The target was the delta subunit of a bacterial 2-oxoglutarate ferredoxin oxidoreductase, or possibly one domain of it. Its binding site combined a largely nonpolar patch of helices and loops with neighbouring strands that offered backbone groups and charged side chains.

Target sequence: MGKVRPRFAVYVDVERCKGCGLCVSACPHGSLVLSEGYNAKGYHPAEFVNPEACKGCAFCAYMCPDVVLTIVREEVPLRA

The starting design was a helical minibinder of 79 residues: PSVAELIDRFLALREEVRKNPSDETKKAFLEVNHELEKAMEDEGYMDVMEEMMAERPSKPFSQEEMIEILLELKDYVQQ

Computed backbone of the complex, before any changes:
Amino acid sequence: MGKVRPRFAVYVDVERCKGCGLCVSACPHGSLVLSEGYNAKGYHPAEFVNPEACKGCAFCAYMCPDVVLTIVREEVPLRA
Amino acid sequence: PSVAELIDRFLALREEVRKNPSDETKKAFLEVNHELEKAMEDEGYMDVMEEMMAERPSKPFSQEEMIEILLELKDYVQQ
Repeated sequence: MGKVRPRFAVYVDVERCKGCGLCVSACPHGSLVLSEGYNAKGYHPAEFVNPEACKGCAFCAYMCPDVVLTIVREEVPLRA
Repeated sequence: PSVAELIDRFLALREEVRKNPSDETKKAFLEVNHELEKAMEDEGYMDVMEEMMAERPSKPFSQEEMIEILLELKDYVQQ
């Protein structure tokens, strides 16, 4: 059994995202990209694409001026 | 600048972008973000941040919680 590391997920409110790219630029691990698709408003929203690289620093969420990113720590088994 | 000083600048610029989003404020915020990330990486504080995030309950983090965690890191680096 190796070391267990918590996993984090970044949720994007796709329809509110304006595709400014600040979160993509802020992520030092390349976990976010601008999607090739369009939301209903015609923007390319941010997309969380590489969860293994995410360290949970939350800088992407701090950076978003529209506050459309949410950081969730995934459940990991805890030893009793 | 120290990691603690960069955290202060980061939070001040975050508030400025939220109140007055412009290309200029967003660029300044991104620049401080990169400086803070590099300083934290060089000093090993990215791992400390990860641990602080891992100690919280498994739920969506509110903006208030995320700011509290960053301020805890600031206190930690000043010890």

The binder's first, second and fourth helices gathered around target Phe59, Tyr62 and Met63, while its third helix and the following loop reached the strands. All structures and binding effects described here were computed, not measured. Each round tested one or two swaps in the best binder so far, called the reference.

Round 1 made the swap Asn33Thr in the second helix, where the asparagine lay against target Ala26 and Met63. The variant was predicted to perform worse than the reference. It could not be placed reliably on the target, but threonine branches close to the backbone and may have fitted this helical position poorly.

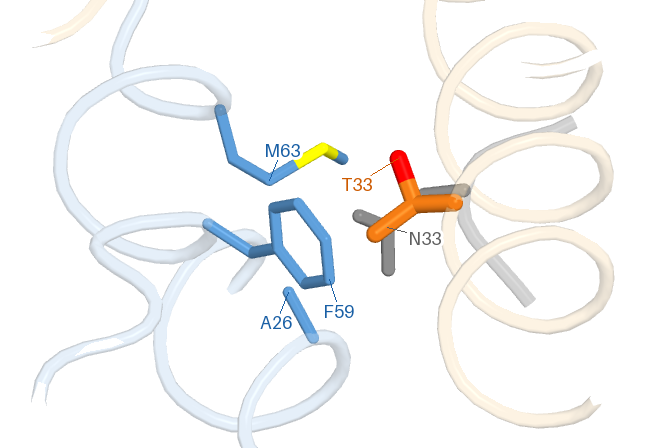
Asn33Thr is shown near target Ala26, Phe59 and Met63, with the old side chain gray, the new one orange and the target's residues blue. Throughout, dashed lines are the polar contacts of just the one model drawn; the discussion ignores those that don't recur across predictions.

Round 2 tried Phe10Ile/Ile67Lys. In the first helix, Phe10 rested on target Phe59, Tyr62 and Met63; in the fourth, Ile67 grazed target Tyr62. The binder ended up with far weaker predicted binding and no dependable pose. Either the loss of an aromatic ring or a new charge beside the nonpolar patch could have been responsible.

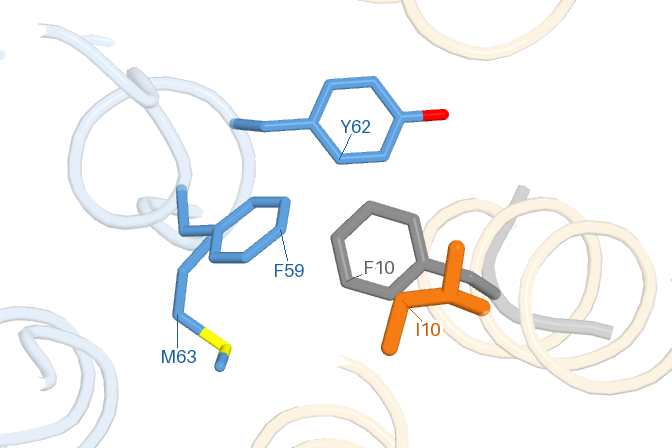
Phe10Ile is shown with target Phe59, Tyr62 and Met63.

In round 3, Leu70Glu replaced a fourth-helix leucine that leaned on target Tyr62. The modelled complex appeared much less stable than the reference. Its geometry was uncertain, but a carboxylate is costly to remove from water and was probably a poor substitute for hydrocarbon against the ring.

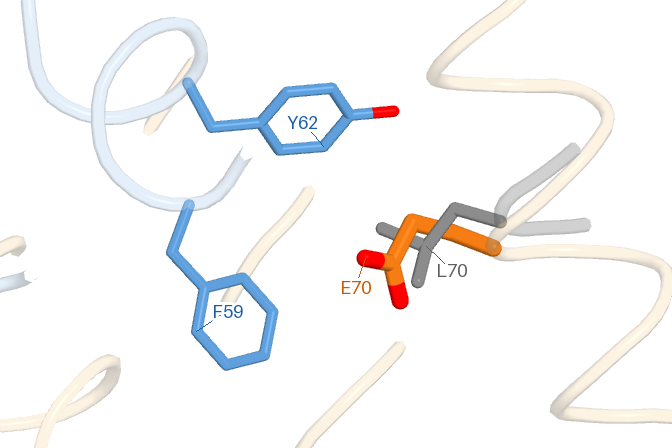
Leu70Glu is shown with target Phe59 and Tyr62.

Round 4 introduced Met40Phe in the second helix, where the methionine touched target Phe59. The variant was predicted to perform on par with the reference and was not kept. The new ring met the same partner, and binder Met53 gained contact with target Ile71. Either large nonpolar side chain seemed adequate here.

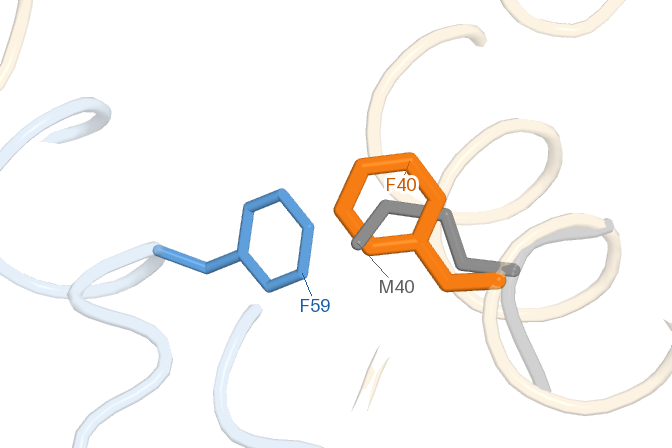
Met40Phe is shown with target Phe59.

Round 5 combined Pro57Glu/Ile67Arg. The loop proline had only brushed target Arg73, as Ile67 had target Tyr62. Predicted binding ended up far worse, and no reliable arrangement emerged. As in round 2, a positive charge at binder position 67 may have been unwelcome, although neither round tested it alone.

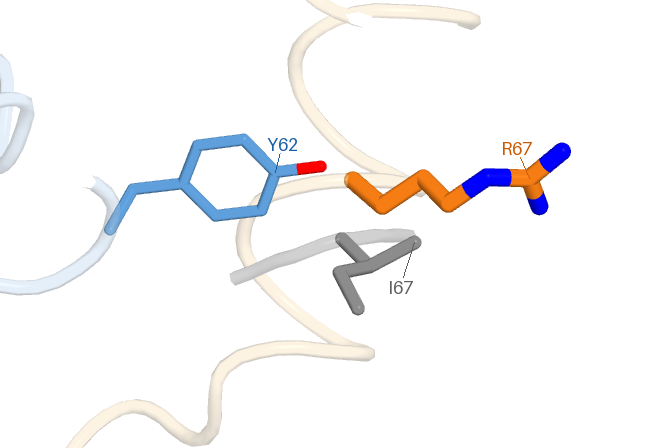
Ile67Arg is shown with target Tyr62.

Round 6 tested Arg14Lys/Arg56Leu. Arg14, in the first helix, lightly touched target Tyr62, and the backbone of loop residue Arg56 hydrogen-bonded to target Arg73. The modelled complex appeared about as stable as the reference, which stayed in place. Lys14 bonded to the backbone of target Tyr62, while Leu56 scarcely reached Arg73 and contacts with target Ala61 and Glu75 lapsed. Gains and losses may have cancelled.

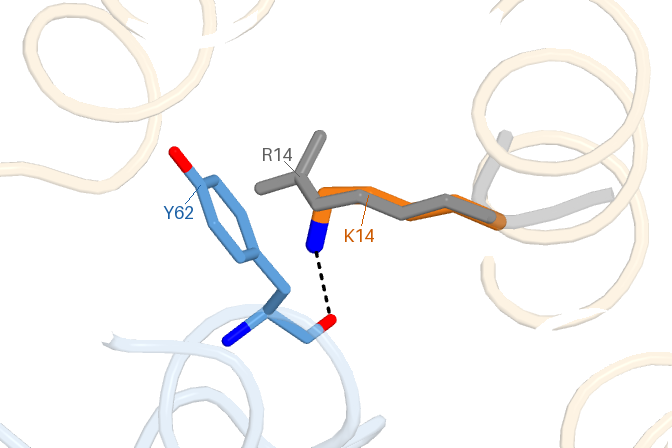
Arg14Lys is shown with target Tyr62.

Round 7 made Met46Phe/Ser58Glu. Met46, in the third helix, covered target Cys57 and Phe59, and Ser58, in the loop, met target Glu75. The variant was computed to perform worse than the reference. Without a trustworthy pose, the contacts could not explain the loss.

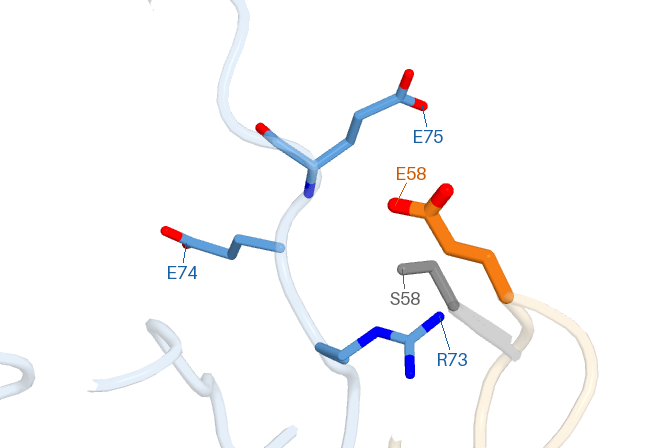
Ser58Glu is shown with target Arg73, Glu74 and Glu75.

In round 8, Glu37Arg reversed the charge of a second-helix residue lying against target Pro28 and Phe59. The binder ended up with better predicted binding and became the reference. Arg37 stayed on Pro28, while binder Val17, Glu50 and Met53 picked up target Pro65, Lys55 and Gly56, respectively. Binder Glu50 lost its salt bridge to target Arg5, and binder Ser58 left target Glu75. Arginine formed no salt bridge itself, so the benefit may have come from a resettling of the wider interface.

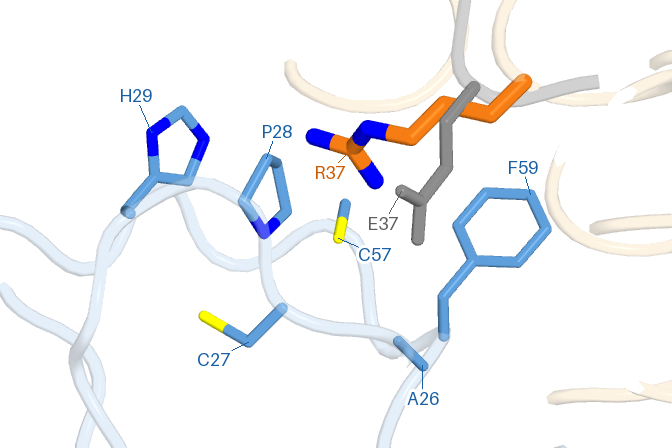
Glu37Arg is shown with target Ala26, Cys27, Pro28, His29, Cys57 and Phe59.

Round 9 tried Arg14Asn/Pro60Lys. Arg14 now lay on target Tyr62 and hydrogen-bonded to its backbone, while Pro60, in the loop, touched target Thr70. The modelled complex appeared more stable than the reference, and both swaps were carried forward. Asn14 kept the hydrogen bond, Lys60 only skimmed the target strand, and, among other shifts, binder Asn33 gained a bond to the backbone of target Phe59. A shorter donor may have made the bond to Tyr62 with less loss of freedom, but neither swap was isolated.

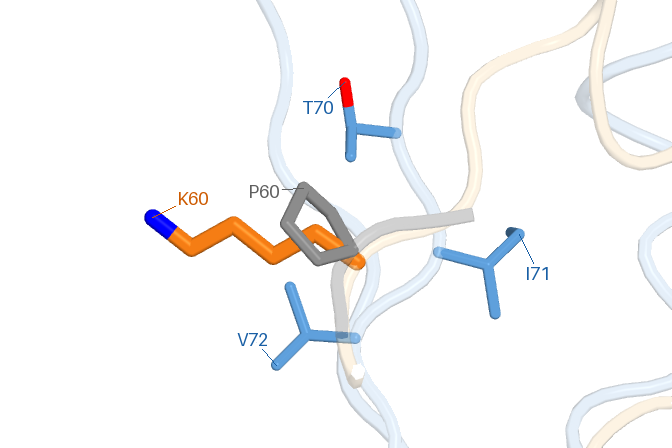
Pro60Lys is shown with target Thr70, Ile71 and Val72.

Round 10 altered the third helix with Met46Leu/Glu50Ser. Met46 sat on target Cys57 and Phe59, and Glu50 now on target Phe8. The variant was predicted to perform worse than the reference. Both replacements made only faint contact with those partners, suggesting that they lacked the reach to fill the space.

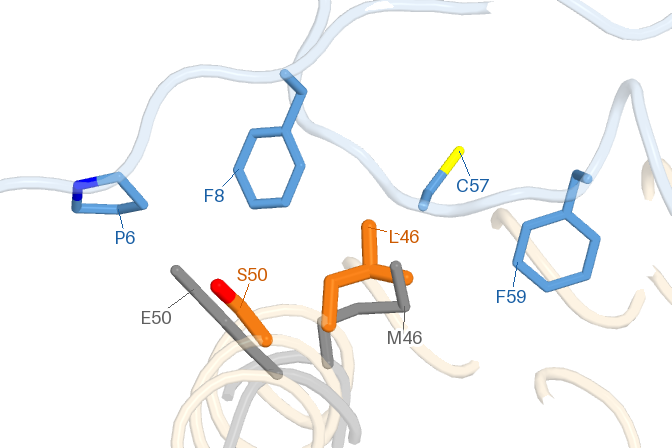
Met46Leu/Glu50Ser is shown with target Pro6, Phe8, Cys57 and Phe59.

Round 11 introduced Arg18Trp/Ala54Gln. Arg18, in the first helix, rested on target Pro65; Ala54, in the third, grazed target Arg73. Computed binding ended up far worse. Yet Trp18 covered target Pro65 and Val67, Gln54 remained marginal, and the binder backbone gained hydrogen bonds to target Arg73. The contacts did not account for the decline.

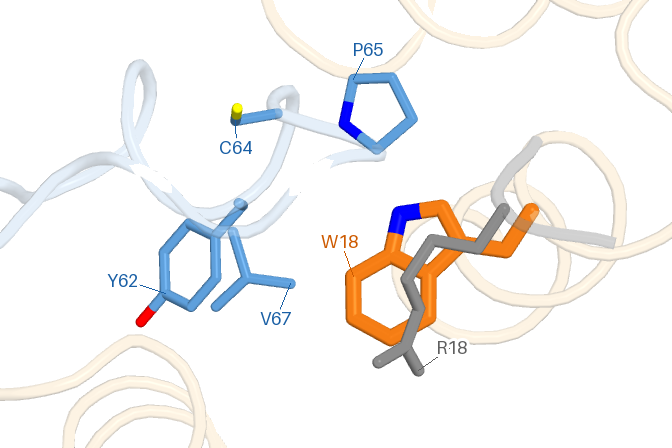
Arg18Trp is shown with target Tyr62, Cys64, Pro65 and Val67.

Round 12 tested Phe29Met/Lys60Glu. Phe29, in the second helix, pressed against target Tyr62 and Met63, while Lys60 skimmed target Thr70, Ile71 and Val72. The modelled complex appeared far less stable than the reference. Met29 kept both partners and Glu60 settled on Val72, though binder His34 left target Ala26. A flexible chain may have replaced the flat ring poorly, or the charge reversal may have been costly.

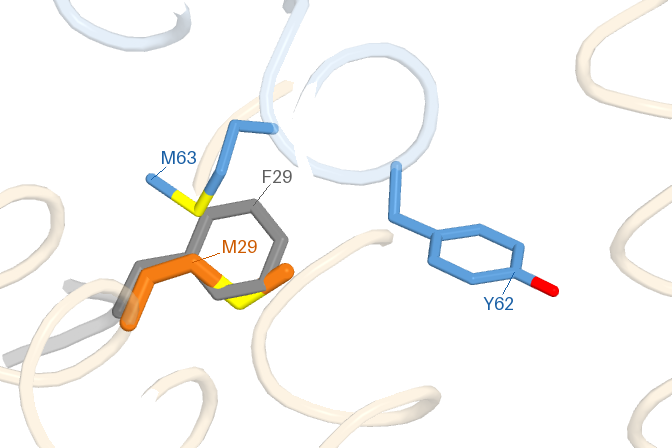
Phe29Met is shown with target Tyr62 and Met63.

Round 13 combined Val17Leu/Ala54Gln. Val17, in the first helix, touched target Pro65, and Ala54 lay at the edge of target Arg73. The variant was predicted to fall short of the reference. Leu17 retained Pro65, and hydrogen bonds appeared elsewhere, so the contacts gave no clear cause. Ala54Gln had now featured in two setbacks, but never alone.

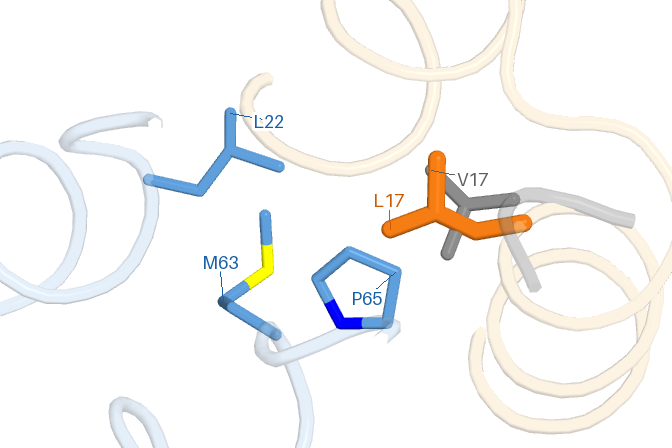
Val17Leu is shown with target Leu22, Met63 and Pro65.

In round 14, Met46Phe/Glu50Leu replaced the methionine on target Cys57 and Phe59 and the glutamate on target Phe8. The binder ended up with poorer predicted binding, although both new side chains kept those partners. Together with rounds 7 and 10, this hinted that unbranched, flexible methionine suited binder position 46, though a second swap clouded every comparison.

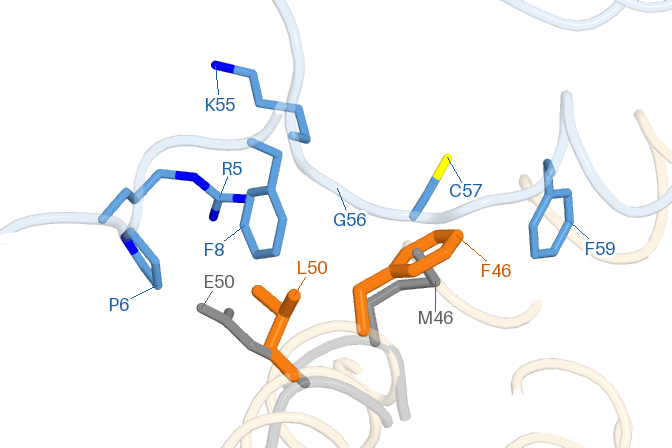
Met46Phe/Glu50Leu is shown with target residues including Phe8, Cys57 and Phe59.

Round 15 made His34Asn/Glu50Phe. His34, in the second helix, lay on target Ala26, and Glu50 on target Phe8. The modelled complex appeared much less stable than the reference. Asn34 hardly reached Ala26, and Phe50 met target Gly56 instead of Phe8. Looser packing or the loss of an acid near the target's basic residues could have contributed.

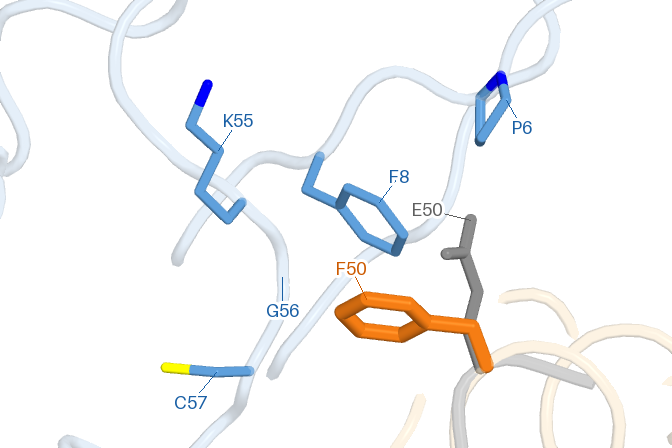
Glu50Phe is shown with target Pro6, Phe8, Lys55, Gly56 and Cys57.

Round 16 tried Asn14Asp/Phe29Ala. Asn14 hydrogen-bonded to the backbone of target Tyr62, and Phe29 covered target Tyr62 and Met63. The variant was predicted to perform far worse than the reference. Asp14 lost the bond, and Ala29 retained only Met63. Aspartate cannot donate to a backbone carbonyl and alanine cannot fill a ring's space, so both swaps plausibly did harm.

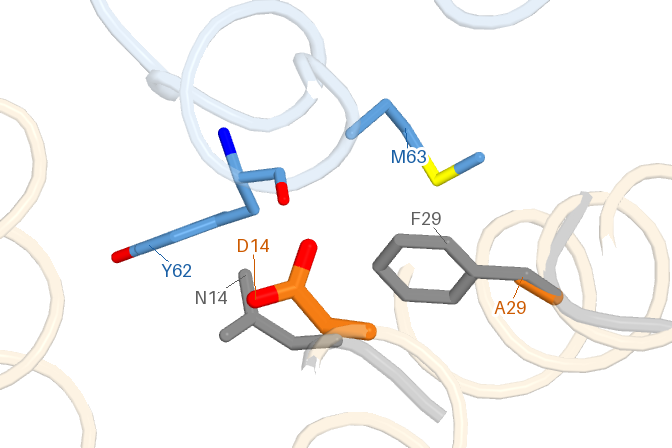
Asn14Asp/Phe29Ala is shown with target Tyr62 and Met63.

Round 17 introduced Pro21Gly/Glu50Asp. Pro21, in a loop, had no lasting contact with the target, and Glu50 rested on target Phe8. Predicted binding ended up better, and both swaps were kept. Asp50 formed a salt bridge with target Arg73, binder Leu30 reached target Leu22, and binder Arg37 bonded to the backbone of target Ala26, which binder His34 released. The shorter acid may have placed its charge more usefully, although Gly21, still without steady contact, could have helped the helices adjust.

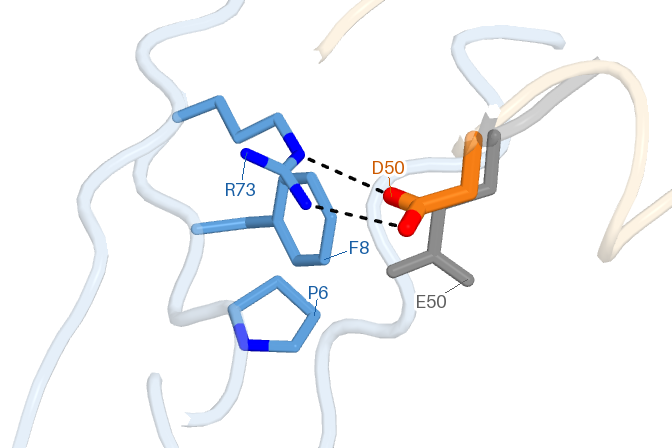
Glu50Asp is shown with target Pro6, Phe8 and Arg73.

The best design overall carried Arg14Asn/Pro21Gly/Glu37Arg/Glu50Asp/Pro60Lys. It was predicted to bind far better than the starting design, and its interface was modelled with confidence.

Final sequence: PSVAELIDRFLALNEEVRKNGSDETKKAFLEVNHELRKAMEDEGYMDVMDEMMAERPSKKFSQEEMIEILLELKDYVQQ

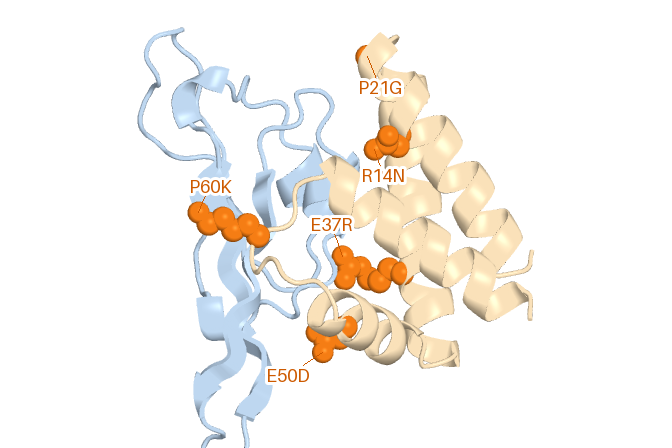
The final complex is shown with the target pale blue, the binder pale orange and the side chains that differ from the start as orange spheres.

The predictions favored a nonpolar enclosure for target Phe59, Tyr62 and Met63. The binder supplied it with aromatic rings at positions 10 and 29, aliphatic chains at 30, 36, 67 and 70, methionines at 46 and 66, and either methionine or phenylalanine at 40. Around this core, they favored side chains able to hydrogen-bond to the target backbone, namely binder Asn14, Asn33, Arg37 and the untested Gln63. At the strands, the preferred design paired the backbone of its loop with target Ile71 and Arg73 and offered Arg73 a short acid from position 50.

The predictions disfavored threonine at binder position 33 and, strongly, an acid at 70. Paired swaps argued more tentatively against removing the rings at 10 and 29, placing an acid at 14 or 60 or a positive charge at 67, enlarging 17, 18 or 54, replacing Met46, or leaving 50 uncharged. Added bulk and extra contacts were not enough on their own to improve predicted binding.